# Fitting an antibody to a greasy, charged pair of helices

A surface that mixes oily and charged side chains asks two things of a binder. Its hydrophobic groups favor being covered, while its charges resist losing water unless they receive a polar partner. Our site, on 2-deoxyglucose-6-phosphate hydrolase from Pasteurella, poses this problem across two helical stretches.

The target sequence is: MLNHVYHAILQEGKPMLGLYELLHFLKARHIKMAVATSSFPKIIQAVFDKLKLWGYFILQCSADDEQFGKPHPAVYLKTIQKLGISSKECLVIEDSVVGLIAAKAANLRTFIVNTHYQNAQFAIADARLPTRLDVIKKLEDD

The starting binder is an antibody Fv: VH: EVQLQQSGAELVKPGASVKLSCTASGFNFTLFFFHWVKQRPEKGLEWIGRIYPVVGVTKYDPKFQDKATITADTSSNTAYLQLSSLTSEDTAVYYCAGQFGDRIAYWGQGTTLTVSS VL: DIQMTQSPASLSASVGETVTITCRASGNVFSYVAWYQQKQGKSPQLLVYNANKLADGVPSRFSGSGSGTQYSLKINSLQPEDFGSYYCQHDYSPLLTFGGGTKLEIK

Here is the predicted structure of the unmutated complex.
Amino acid sequence: MLNHVYHAILQEGKPMLGLYELLHFLKARHIKMAVATSSFPKIIQAVFDKLKLWGYFILQCSADDEQFGKPHPAVYLKTIQKLGISSKECLVIEDSVVGLIAAKAANLRTFIVNTHYQNAQFAIADARLPTRLDVIKKLEDD
Amino acid sequence: EVQLQQSGAELVKPGASVKLSCTASGFNFTLFFFHWVKQRPEKGLEWIGRIYPVVGVTKYDPKFQDKATITADTSSNTAYLQLSSLTSEDTAVYYCAGQFGDRIAYWGQGTTLTVSS
Amino acid sequence: DIQMTQSPASLSASVGETVTITCRASGNVFSYVAWYQQKQGKSPQLLVYNANKLADGVPSRFSGSGSGTQYSLKINSLQPEDFGSYYCQHDYSPLLTFGGGTKLEIK
Repeated sequence: MLNHVYHAILQEGKPMLGLYELLHFLKARHIKMAVATSSFPKIIQAVFDKLKLWGYFILQCSADDEQFGKPHPAVYLKTIQKLGISSKECLVIEDSVVGLIAAKAANLRTFIVNTHYQNAQFAIADARLPTRLDVIKKLEDD
Repeated sequence: EVQLQQSGAELVKPGASVKLSCTASGFNFTLFFFHWVKQRPEKGLEWIGRIYPVVGVTKYDPKFQDKATITADTSSNTAYLQLSSLTSEDTAVYYCAGQFGDRIAYWGQGTTLTVSS
Repeated sequence: DIQMTQSPASLSASVGETVTITCRASGNVFSYVAWYQQKQGKSPQLLVYNANKLADGVPSRFSGSGSGTQYSLKINSLQPEDFGSYYCQHDYSPLLTFGGGTKLEIK
């Protein structure tokens, strides 16, 4: 779900804007959360330990096989299978074009969160939003 | 030692408006929800609505959507409940409650509102 | 909109007895149920959240249970300080709904 969040956390050693606000909102609304990422399991563990993320996510899926990395939908298909849910009950929050393509190829509803959200490369997203705080506003508006 | 301190009792006339306040201390309020709950004399608890102040999003029970307006000021860690077009049915104790994560664990002392008619 | 039907509306019991208060939801609330205690003239206090988890500082004589549409609060070995009103509450949907309350009185 939060592939770009994971990348940015490693880069600067601090969370991306709106990460904890969104996670707390989703937890308060009883929305189950999973991470689907191309990153290696050791990197996921180090980030989760540093930023205290273990209490928020019920599942962490890694596509550490480069043959099946984004934009291939494999990591998203694996994640929804492990969650035991229908694709209709899933929302993907992505920040990259390759992640958007992967999620849409998995037939998942997908919001893009990116400062360049109006770029035509994001046009296939179900919503395009500049920040994670705007995701909260979108979800409350339903 | 999280504390929610509510404003004092109010006596108001029918048709007026009132604004009640709830100030939180002793916690990081960026991730806090504020809830407002009504309790009429000898009655149960009624949820009015909530606010997530960091974003300003609100949700109301439909019974209160035309009666209540919930706002917040993050710089003062204060949530507000404004009630309009007051009638005798609005006479009640009003509680604010704080939610962190998945539990509503913190409650203010309540504010008594009396609408004289 | 999911309604909570709480029973009984009032209950008389003696110190040392065990009592159970129930809530029935009009639809599945997936264990997103909380229980609150309100002593006379005081604010509500959280006892149980997520159906069966005790809030911090709540004595172990309190327990919650249930799933689907049926939920219960059990109070073992009543103490004098346990008398008051009890409310169930769900927050599964975007709205929150309280049950009608149970007044627990000394017999």

All structures here are computed, and so is every verdict on whether a mutation helps, hurts or leaves binding alone; nothing is measured. Binder residues carry H: or L: for the heavy or light chain, target residues have no prefix, and numbering runs sequentially along each chain.

At the outset, heavy-chain loops CDR-H1 and CDR-H3 lie against the helix spanning Tyr20 to Arg29. CDR-H2 reaches from there to the helix bearing Leu133, Ile136, Lys137 and Glu140, while the light chain meets the loop residue His30. Each trial mutates the running best and is compared with it.

## Around Arg29 and Glu140

Trial 1, H:Arg50Ile, is predicted to impair binding severely. The CDR-H2 arginine rests against Arg29, despite their shared positive charge, and forms a salt bridge with Glu140. With isoleucine, no reliable complex emerges. Removing a like charge sounds attractive, but a short, oily side chain probably suits this polar spot poorly.

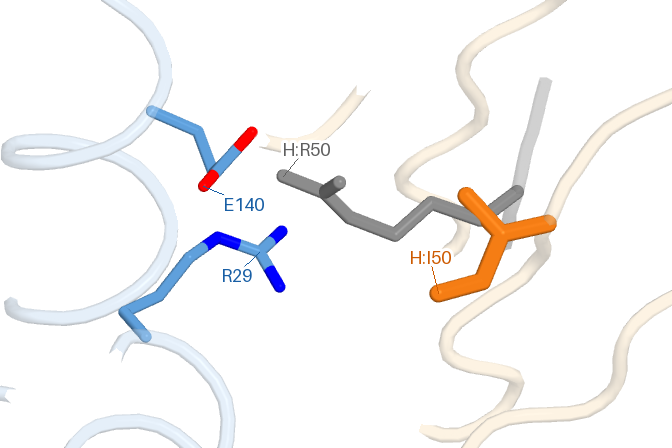
H:Arg50Ile beside Arg29 and Glu140, with the old side chain in gray, the new one in orange and target residues in blue. Throughout, dashed lines are the polar contacts of just the one model drawn; the text goes by what most predictions agree on, which may be fewer bonds.

With L:Pro94Arg in trial 2, predicted binding is about unchanged. The CDR-L3 proline only grazes Arg29. Arginine reaches the backbones of Glu140 and Asp142 with hydrogen bonds and leans on Asp142, but it also brings positive charge near Arg29, and H:Lys59 loses its hydrogen bond to the Glu140 backbone. The gains and costs seem to cancel.

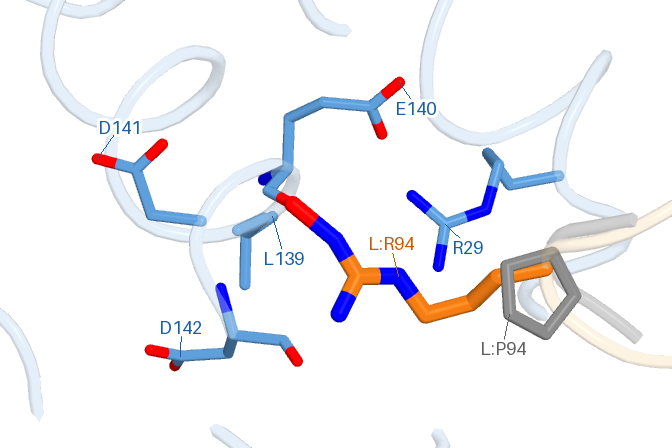
L:Pro94Arg with Arg29, Glu140 and Asp142.

## CDR-H2 and its neighbors

Trial 3 combines H:Val55Ser/L:Asn50Ser and is expected to give a far weaker binder. H:Val55 nestles against Leu133, Ile136 and Lys137, whereas L:Asn50 in CDR-L2 merely brushes His30. The variant has no dependable pose. Putting a small hydroxyl on a hydrophobic patch is the likelier culprit, though the pair cannot be separated.

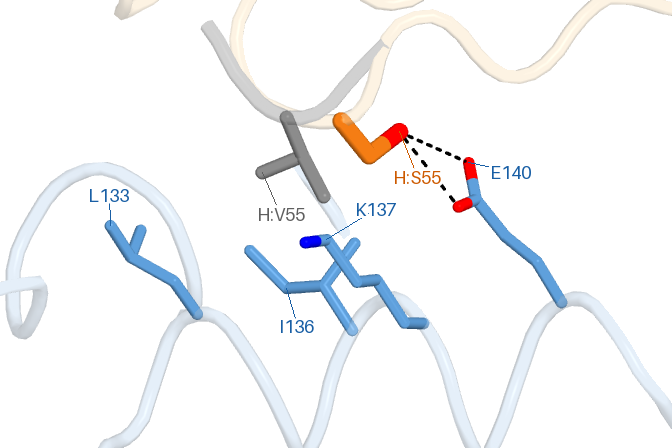
H:Val55Ser with Leu133, Ile136 and Lys137.

In trial 4, H:Thr30Met/H:Lys59Gly/L:Asn50Asp/L:Pro94Val is predicted to diminish binding sharply. H:Lys59 had hydrogen-bonded to the Glu140 backbone, while H:Thr30, L:Asn50 and L:Pro94 sat at the fringes of Glu21, His30 and Arg29, respectively. No convincing complex remains. Glycine and the loss of proline could both loosen the binder, but no single mutation can be blamed.

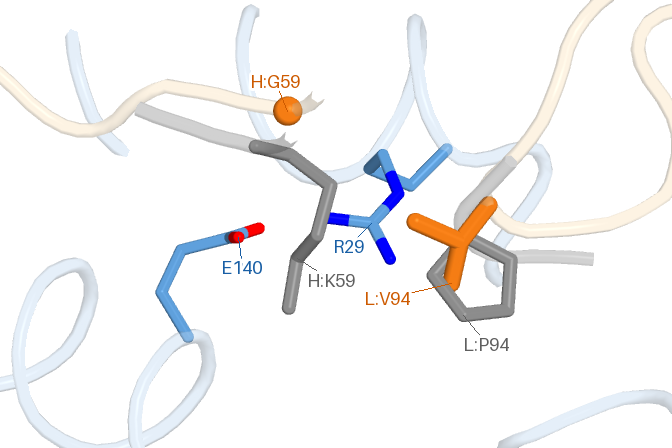
L:Pro94Val and H:Lys59Gly near Arg29 and Glu140.

Trial 5, H:Val54Ala, is predicted to improve binding and becomes the running best. Alanine touches Glu21 just as valine did, and the changes come elsewhere. H:Thr30 now hydrogen-bonds to Glu21, H:Tyr52 hydrogen-bonds to the Phe25 backbone, and H:Phe33 meets Arg29. Glu140 loses its salt bridge with H:Arg50 and its backbone bond with H:Lys59, so neither is indispensable. The smaller side chain may let the loops settle better against the first helix.

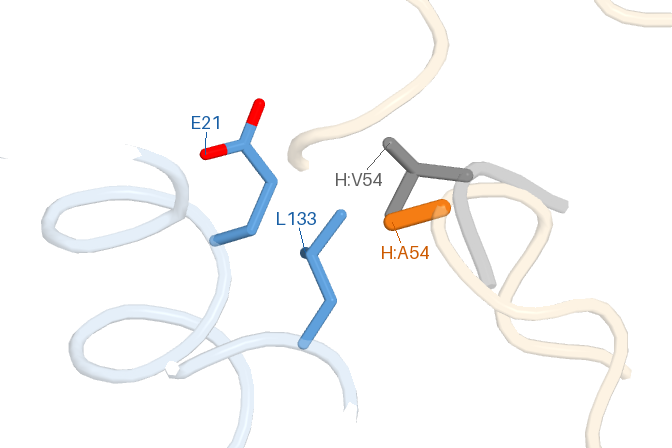
H:Val54Ala with Glu21 and Leu133.

## Along the His24 helix and beside it

Trial 6 brings H:Gly101Ala/L:Tyr92Phe, with no appreciable change in predicted binding. The CDR-H3 glycine skims His24, Lys27 and Ala28, and alanine settles against Lys27. In CDR-L3, tyrosine's contact with Met1 fades with phenylalanine. The H:Leu31 backbone gains a hydrogen bond to His24, while H:Gln99 loses one to the Ala28 backbone. This looks like an even trade, and the pair is not kept.

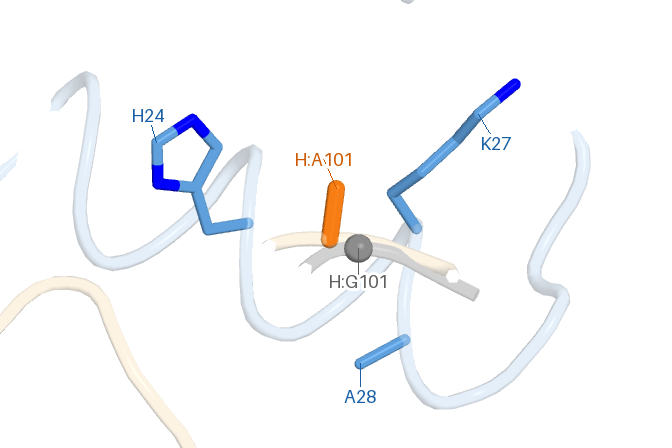
H:Gly101Ala with His24, Lys27 and Ala28.

A much weaker binder is expected from trial 7, H:Leu31Arg/L:Tyr32Asn. The CDR-H1 leucine covers Tyr20, Glu21 and His24, and the CDR-L1 tyrosine lies against His30. The variant finds no credible pose. Arginine might seem a natural partner for Glu21, but both mutations replace a good packing surface with something more polar, and either could be responsible.

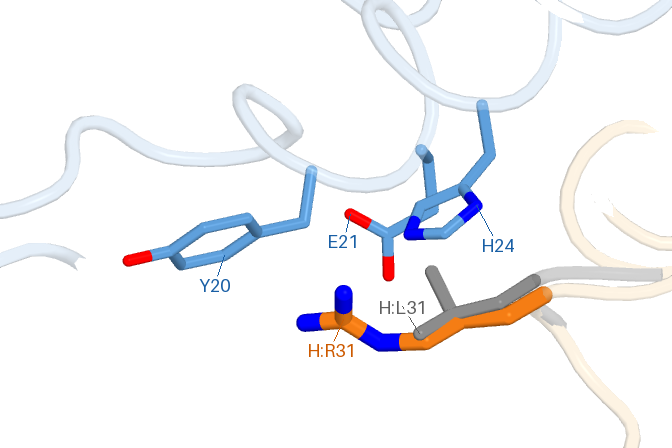
H:Leu31Arg laid onto the earlier pose, with Tyr20, Glu21 and His24.

## Where the helices meet the heavy chain

H:Val57Tyr, in trial 8, is predicted to impair binding. Tyrosine keeps the CDR-H2 valine's contacts with Lys137 and Glu140 and adds hydrogen bonds to the Lys137 backbone and Asp141. Across the interface, however, H:Phe33 leaves Arg29, and H:Tyr52 and H:Gln99 lose their bonds to the backbones of Phe25 and Ala28. The large ring may win its local contacts by tilting the binder off the first helix.

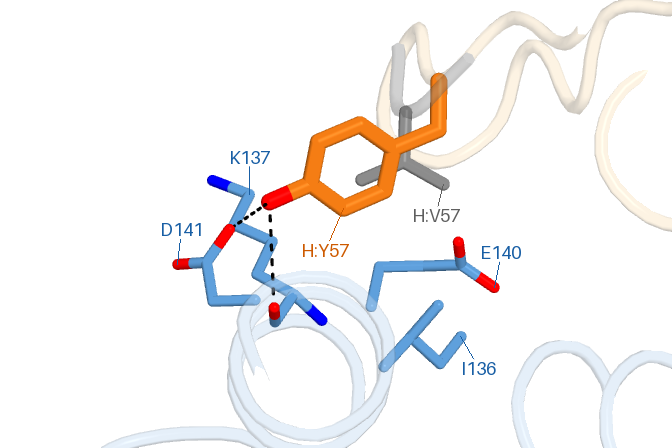
H:Val57Tyr with Lys137, Glu140 and Asp141.

Trial 9 makes H:Tyr52Arg/L:Tyr32His, and predicted binding drops steeply. H:Tyr52 bridges the helices, touching Glu21, Phe25 and Ile136 and hydrogen-bonding to the Glu21 and Phe25 backbones. L:Tyr32 rests on His30. No trustworthy complex forms after the swap. A charge beside Phe25 and Ile136 is plausibly costly, although the light-chain mutation may contribute.

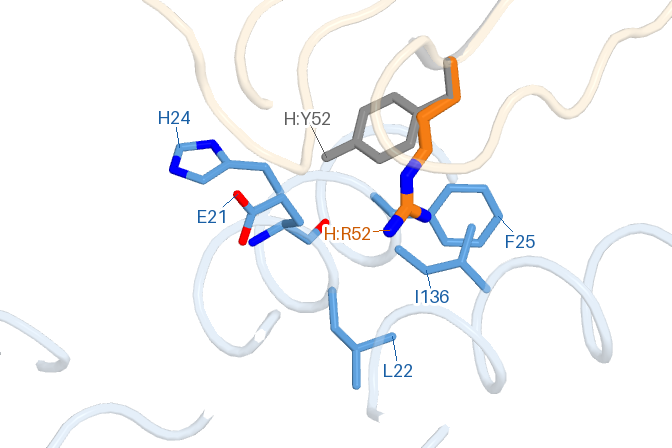
H:Tyr52Arg laid onto the earlier pose, with Glu21, Phe25 and Ile136.

In trial 10, H:Phe33His/H:Phe100Tyr is predicted to boost binding, and both mutations carry forward. H:Phe33 in CDR-H1 lay against Phe25, Ala28 and Arg29; histidine keeps the Phe25 contact and hydrogen-bonds to Arg29. H:Tyr100 in CDR-H3 stays on His24, which gains hydrogen bonds from the backbones of H:Leu31 and H:Gly101. Meanwhile H:Val57 leaves Lys137, and the bonds from H:Tyr52 to Phe25 and H:Gln99 to Ala28 disappear. A polar ring seems well suited to lying between an aromatic and an arginine, but the credit belongs to the pair.

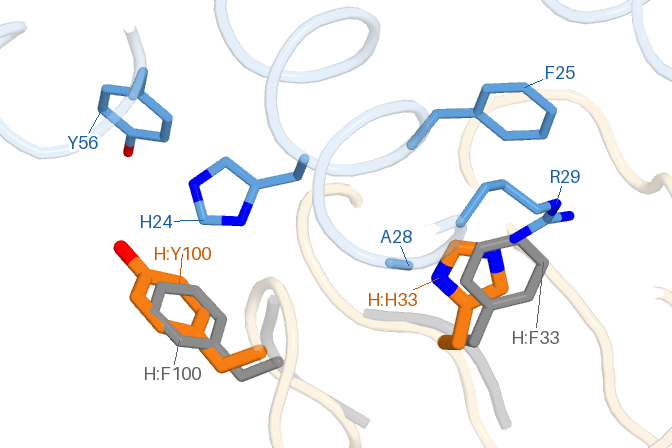
H:Phe33His and H:Phe100Tyr with His24, Phe25, Ala28 and Arg29.

Trial 11, H:Tyr52Ile/H:Val55Tyr, is expected to yield a far weaker binder. The original residues both touch Ile136, with the ring also on Glu21 and Phe25 and the valine on Leu133 and Lys137. Exchanging the aromatic and branched shapes leaves no reliable pose. Both replacements offer hydrophobic surface, which suggests that shape matters here as well as greasiness.

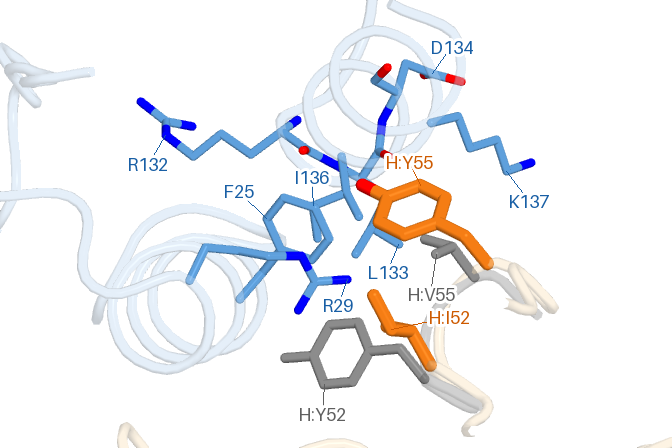
H:Val55Tyr and H:Tyr52Ile laid onto the earlier pose, with Phe25, Leu133, Ile136 and Lys137.

## The edges of the interface

L:Tyr92Ala, in trial 12, is predicted to diminish binding greatly. This tyrosine has no stable target contact in the running best, yet the alanine variant cannot be placed with confidence. Contacts do not explain the result. The ring may support the binder's own loops, which would fit the tolerance of phenylalanine in trial 6.

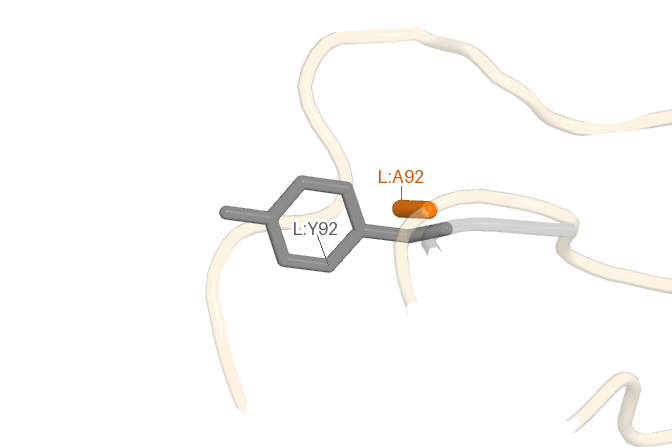
L:Tyr92Ala laid onto the earlier pose, with no target residue close enough to draw.

Trial 13 tests H:Asn28Lys/L:Tyr92Ala and is predicted to impair binding heavily. Neither original residue holds a steady contact. The binder now shifts, with H:Lys28 in CDR-H1 forming a salt bridge to Asp49 and the L:Ala92 backbone hydrogen-bonding to Gln81, both outside the original site. Since L:Tyr92Ala is damaging alone, this says little about the lysine.

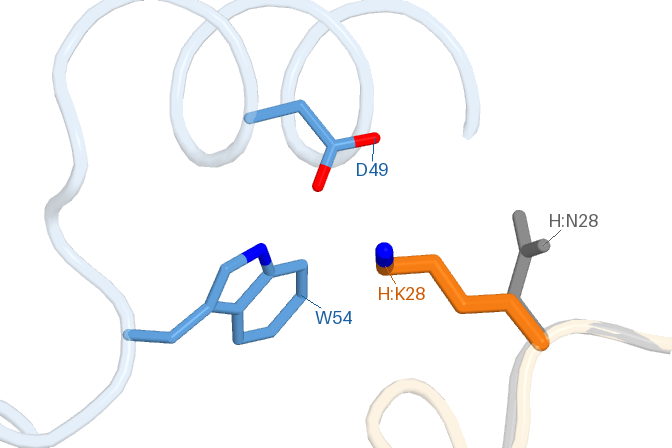
H:Asn28Lys near Asp49 and Trp54, with the old binder laid onto the new pose.

## Around Glu21, His24 and Phe25

With H:Ala54Thr/H:Gly101Thr, trial 14 is expected to be a weaker binder. H:Thr54 keeps alanine's contact with Glu21 and adds Leu133, but H:Tyr52 no longer presses on Glu21. H:Thr101 touches His24 and Lys27 in place of glycine's backbone hydrogen bond to His24. Branched side chains may crowd these close approaches, as the earlier advantage of alanine over valine at H:54 also suggests.

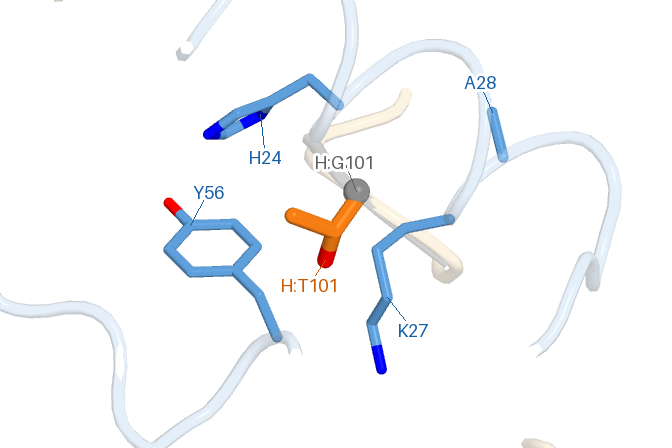
H:Gly101Thr with His24, Lys27 and Ala28.

Trial 15, H:His33Leu/H:Tyr52Phe, leaves predicted binding roughly level and is set aside. Leucine touches Ala28, giving up histidine's contact with Phe25 and hydrogen bond to Arg29. Phenylalanine loses tyrosine's bond to the Glu21 backbone but still meets Glu21, Phe25 and Ile136. His24 loses its bonds to the H:Leu31 and H:Gly101 backbones, while H:Val57 regains Lys137 and H:Gln99 touches Ala28. New packing may offset the lost hydrogen bonds, and the ring at H:52 appears to matter more than its hydroxyl.

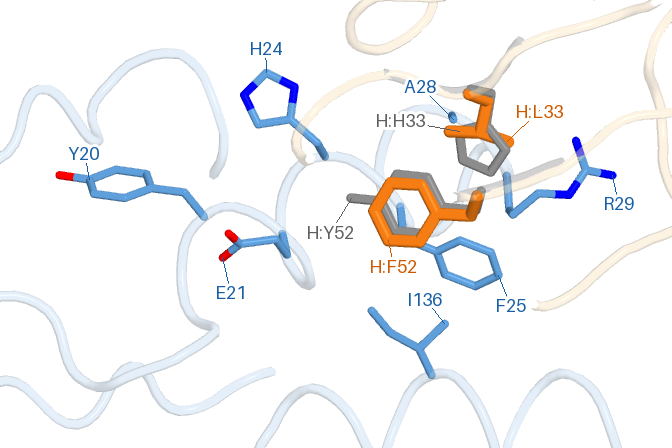
H:Tyr52Phe and H:His33Leu with Glu21, Phe25, Ala28, Arg29 and Ile136.

For trial 16, H:Asn28Lys/H:Tyr52Phe/H:Val57Thr/L:Ser31Gly is predicted to improve binding, making it the running best. Where asparagine had no lasting contact, H:Lys28 forms a salt bridge with Glu21, and H:Thr30 also closes in on that glutamate. H:Phe52 preserves the ring's packing without the hydroxyl's bond. H:Thr57, about the size of valine, stays against Glu140 and adds a hydrogen bond to it. Position L:31 in CDR-L1 has no steady contact before or after, and the H:Leu31 backbone loses its bond to His24. Better partners for the glutamates are a plausible explanation, though no mutation is isolated.

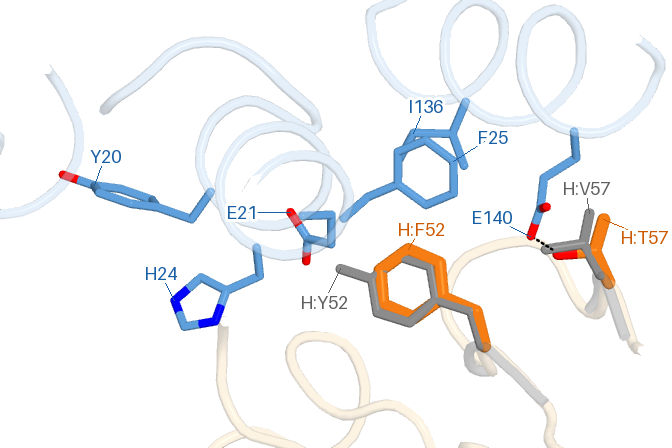
H:Tyr52Phe and H:Val57Thr with Glu21, Phe25, Ile136 and Glu140.

Trial 17, H:Leu31His, is predicted to diminish binding drastically. Leucine lies across Tyr20, Glu21 and His24, and histidine leaves no convincing pose. This single mutation, in line with the arginine variant of trial 7, suggests that the spot favors a nonpolar, aliphatic side chain despite its polar neighbors.

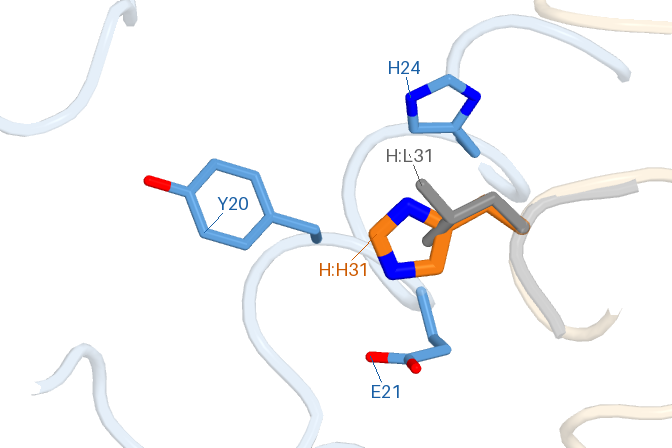
H:Leu31His laid onto the earlier pose, with Tyr20, Glu21 and His24.

## What this target wants

The overall best comes from trial 16 and is expected to be a far stronger binder than the start, with a confidently modelled interface. It carries H:Asn28Lys/H:Phe33His/H:Tyr52Phe/H:Val54Ala/H:Val57Thr/H:Phe100Tyr/L:Ser31Gly.

Its sequence is: VH: EVQLQQSGAELVKPGASVKLSCTASGFKFTLFHFHWVKQRPEKGLEWIGRIFPAVGTTKYDPKFQDKATITADTSSNTAYLQLSSLTSEDTAVYYCAGQYGDRIAYWGQGTTLTVSS VL: DIQMTQSPASLSASVGETVTITCRASGNVFGYVAWYQQKQGKSPQLLVYNANKLADGVPSRFSGSGSGTQYSLKINSLQPEDFGSYYCQHDYSPLLTFGGGTKLEIK

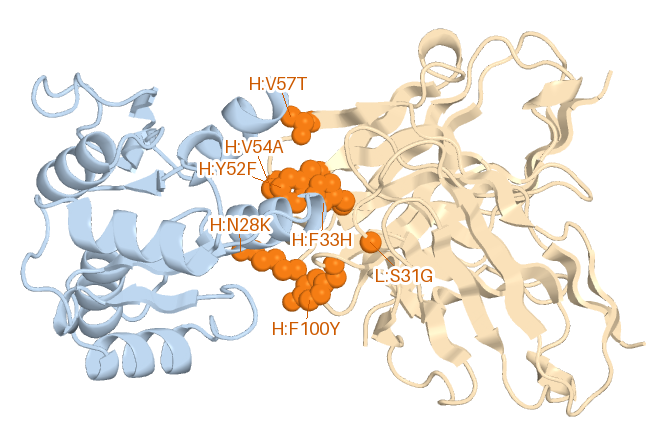
The whole final complex, with the target in pale blue, the binder in pale orange and side chains that differ from the start as orange spheres.

The predictions favor a closely fitted hydrophobic center: leucine at H:31 over Tyr20, Glu21 and His24, an aromatic ring at H:52 between Phe25 and Ile136, and compact valine at H:55 on Leu133, Ile136 and Lys137. Small residues suit H:54 and H:101. Tyrosines at H:100 and L:32 cover His24 and His30.

Around this center, the favored design gives polar groups partners. H:Lys28 and H:Thr30 meet Glu21, H:His33 meets Arg29, H:Thr57 meets Glu140, H:Asp102 pairs with Lys27, and L:Asp91 hydrogen-bonds to His30. Several of these arrived in combination or were never varied, so their individual worth is uncertain.

The predictions argue against polar or charged replacements in the center, a bulky ring at H:57 and added branching at H:54 and H:101, though some of that evidence comes from combined mutations. They also favor keeping arginine at H:50 and an aromatic ring at L:92, even though the first sits beside a like charge and the second has no steady hold on the target.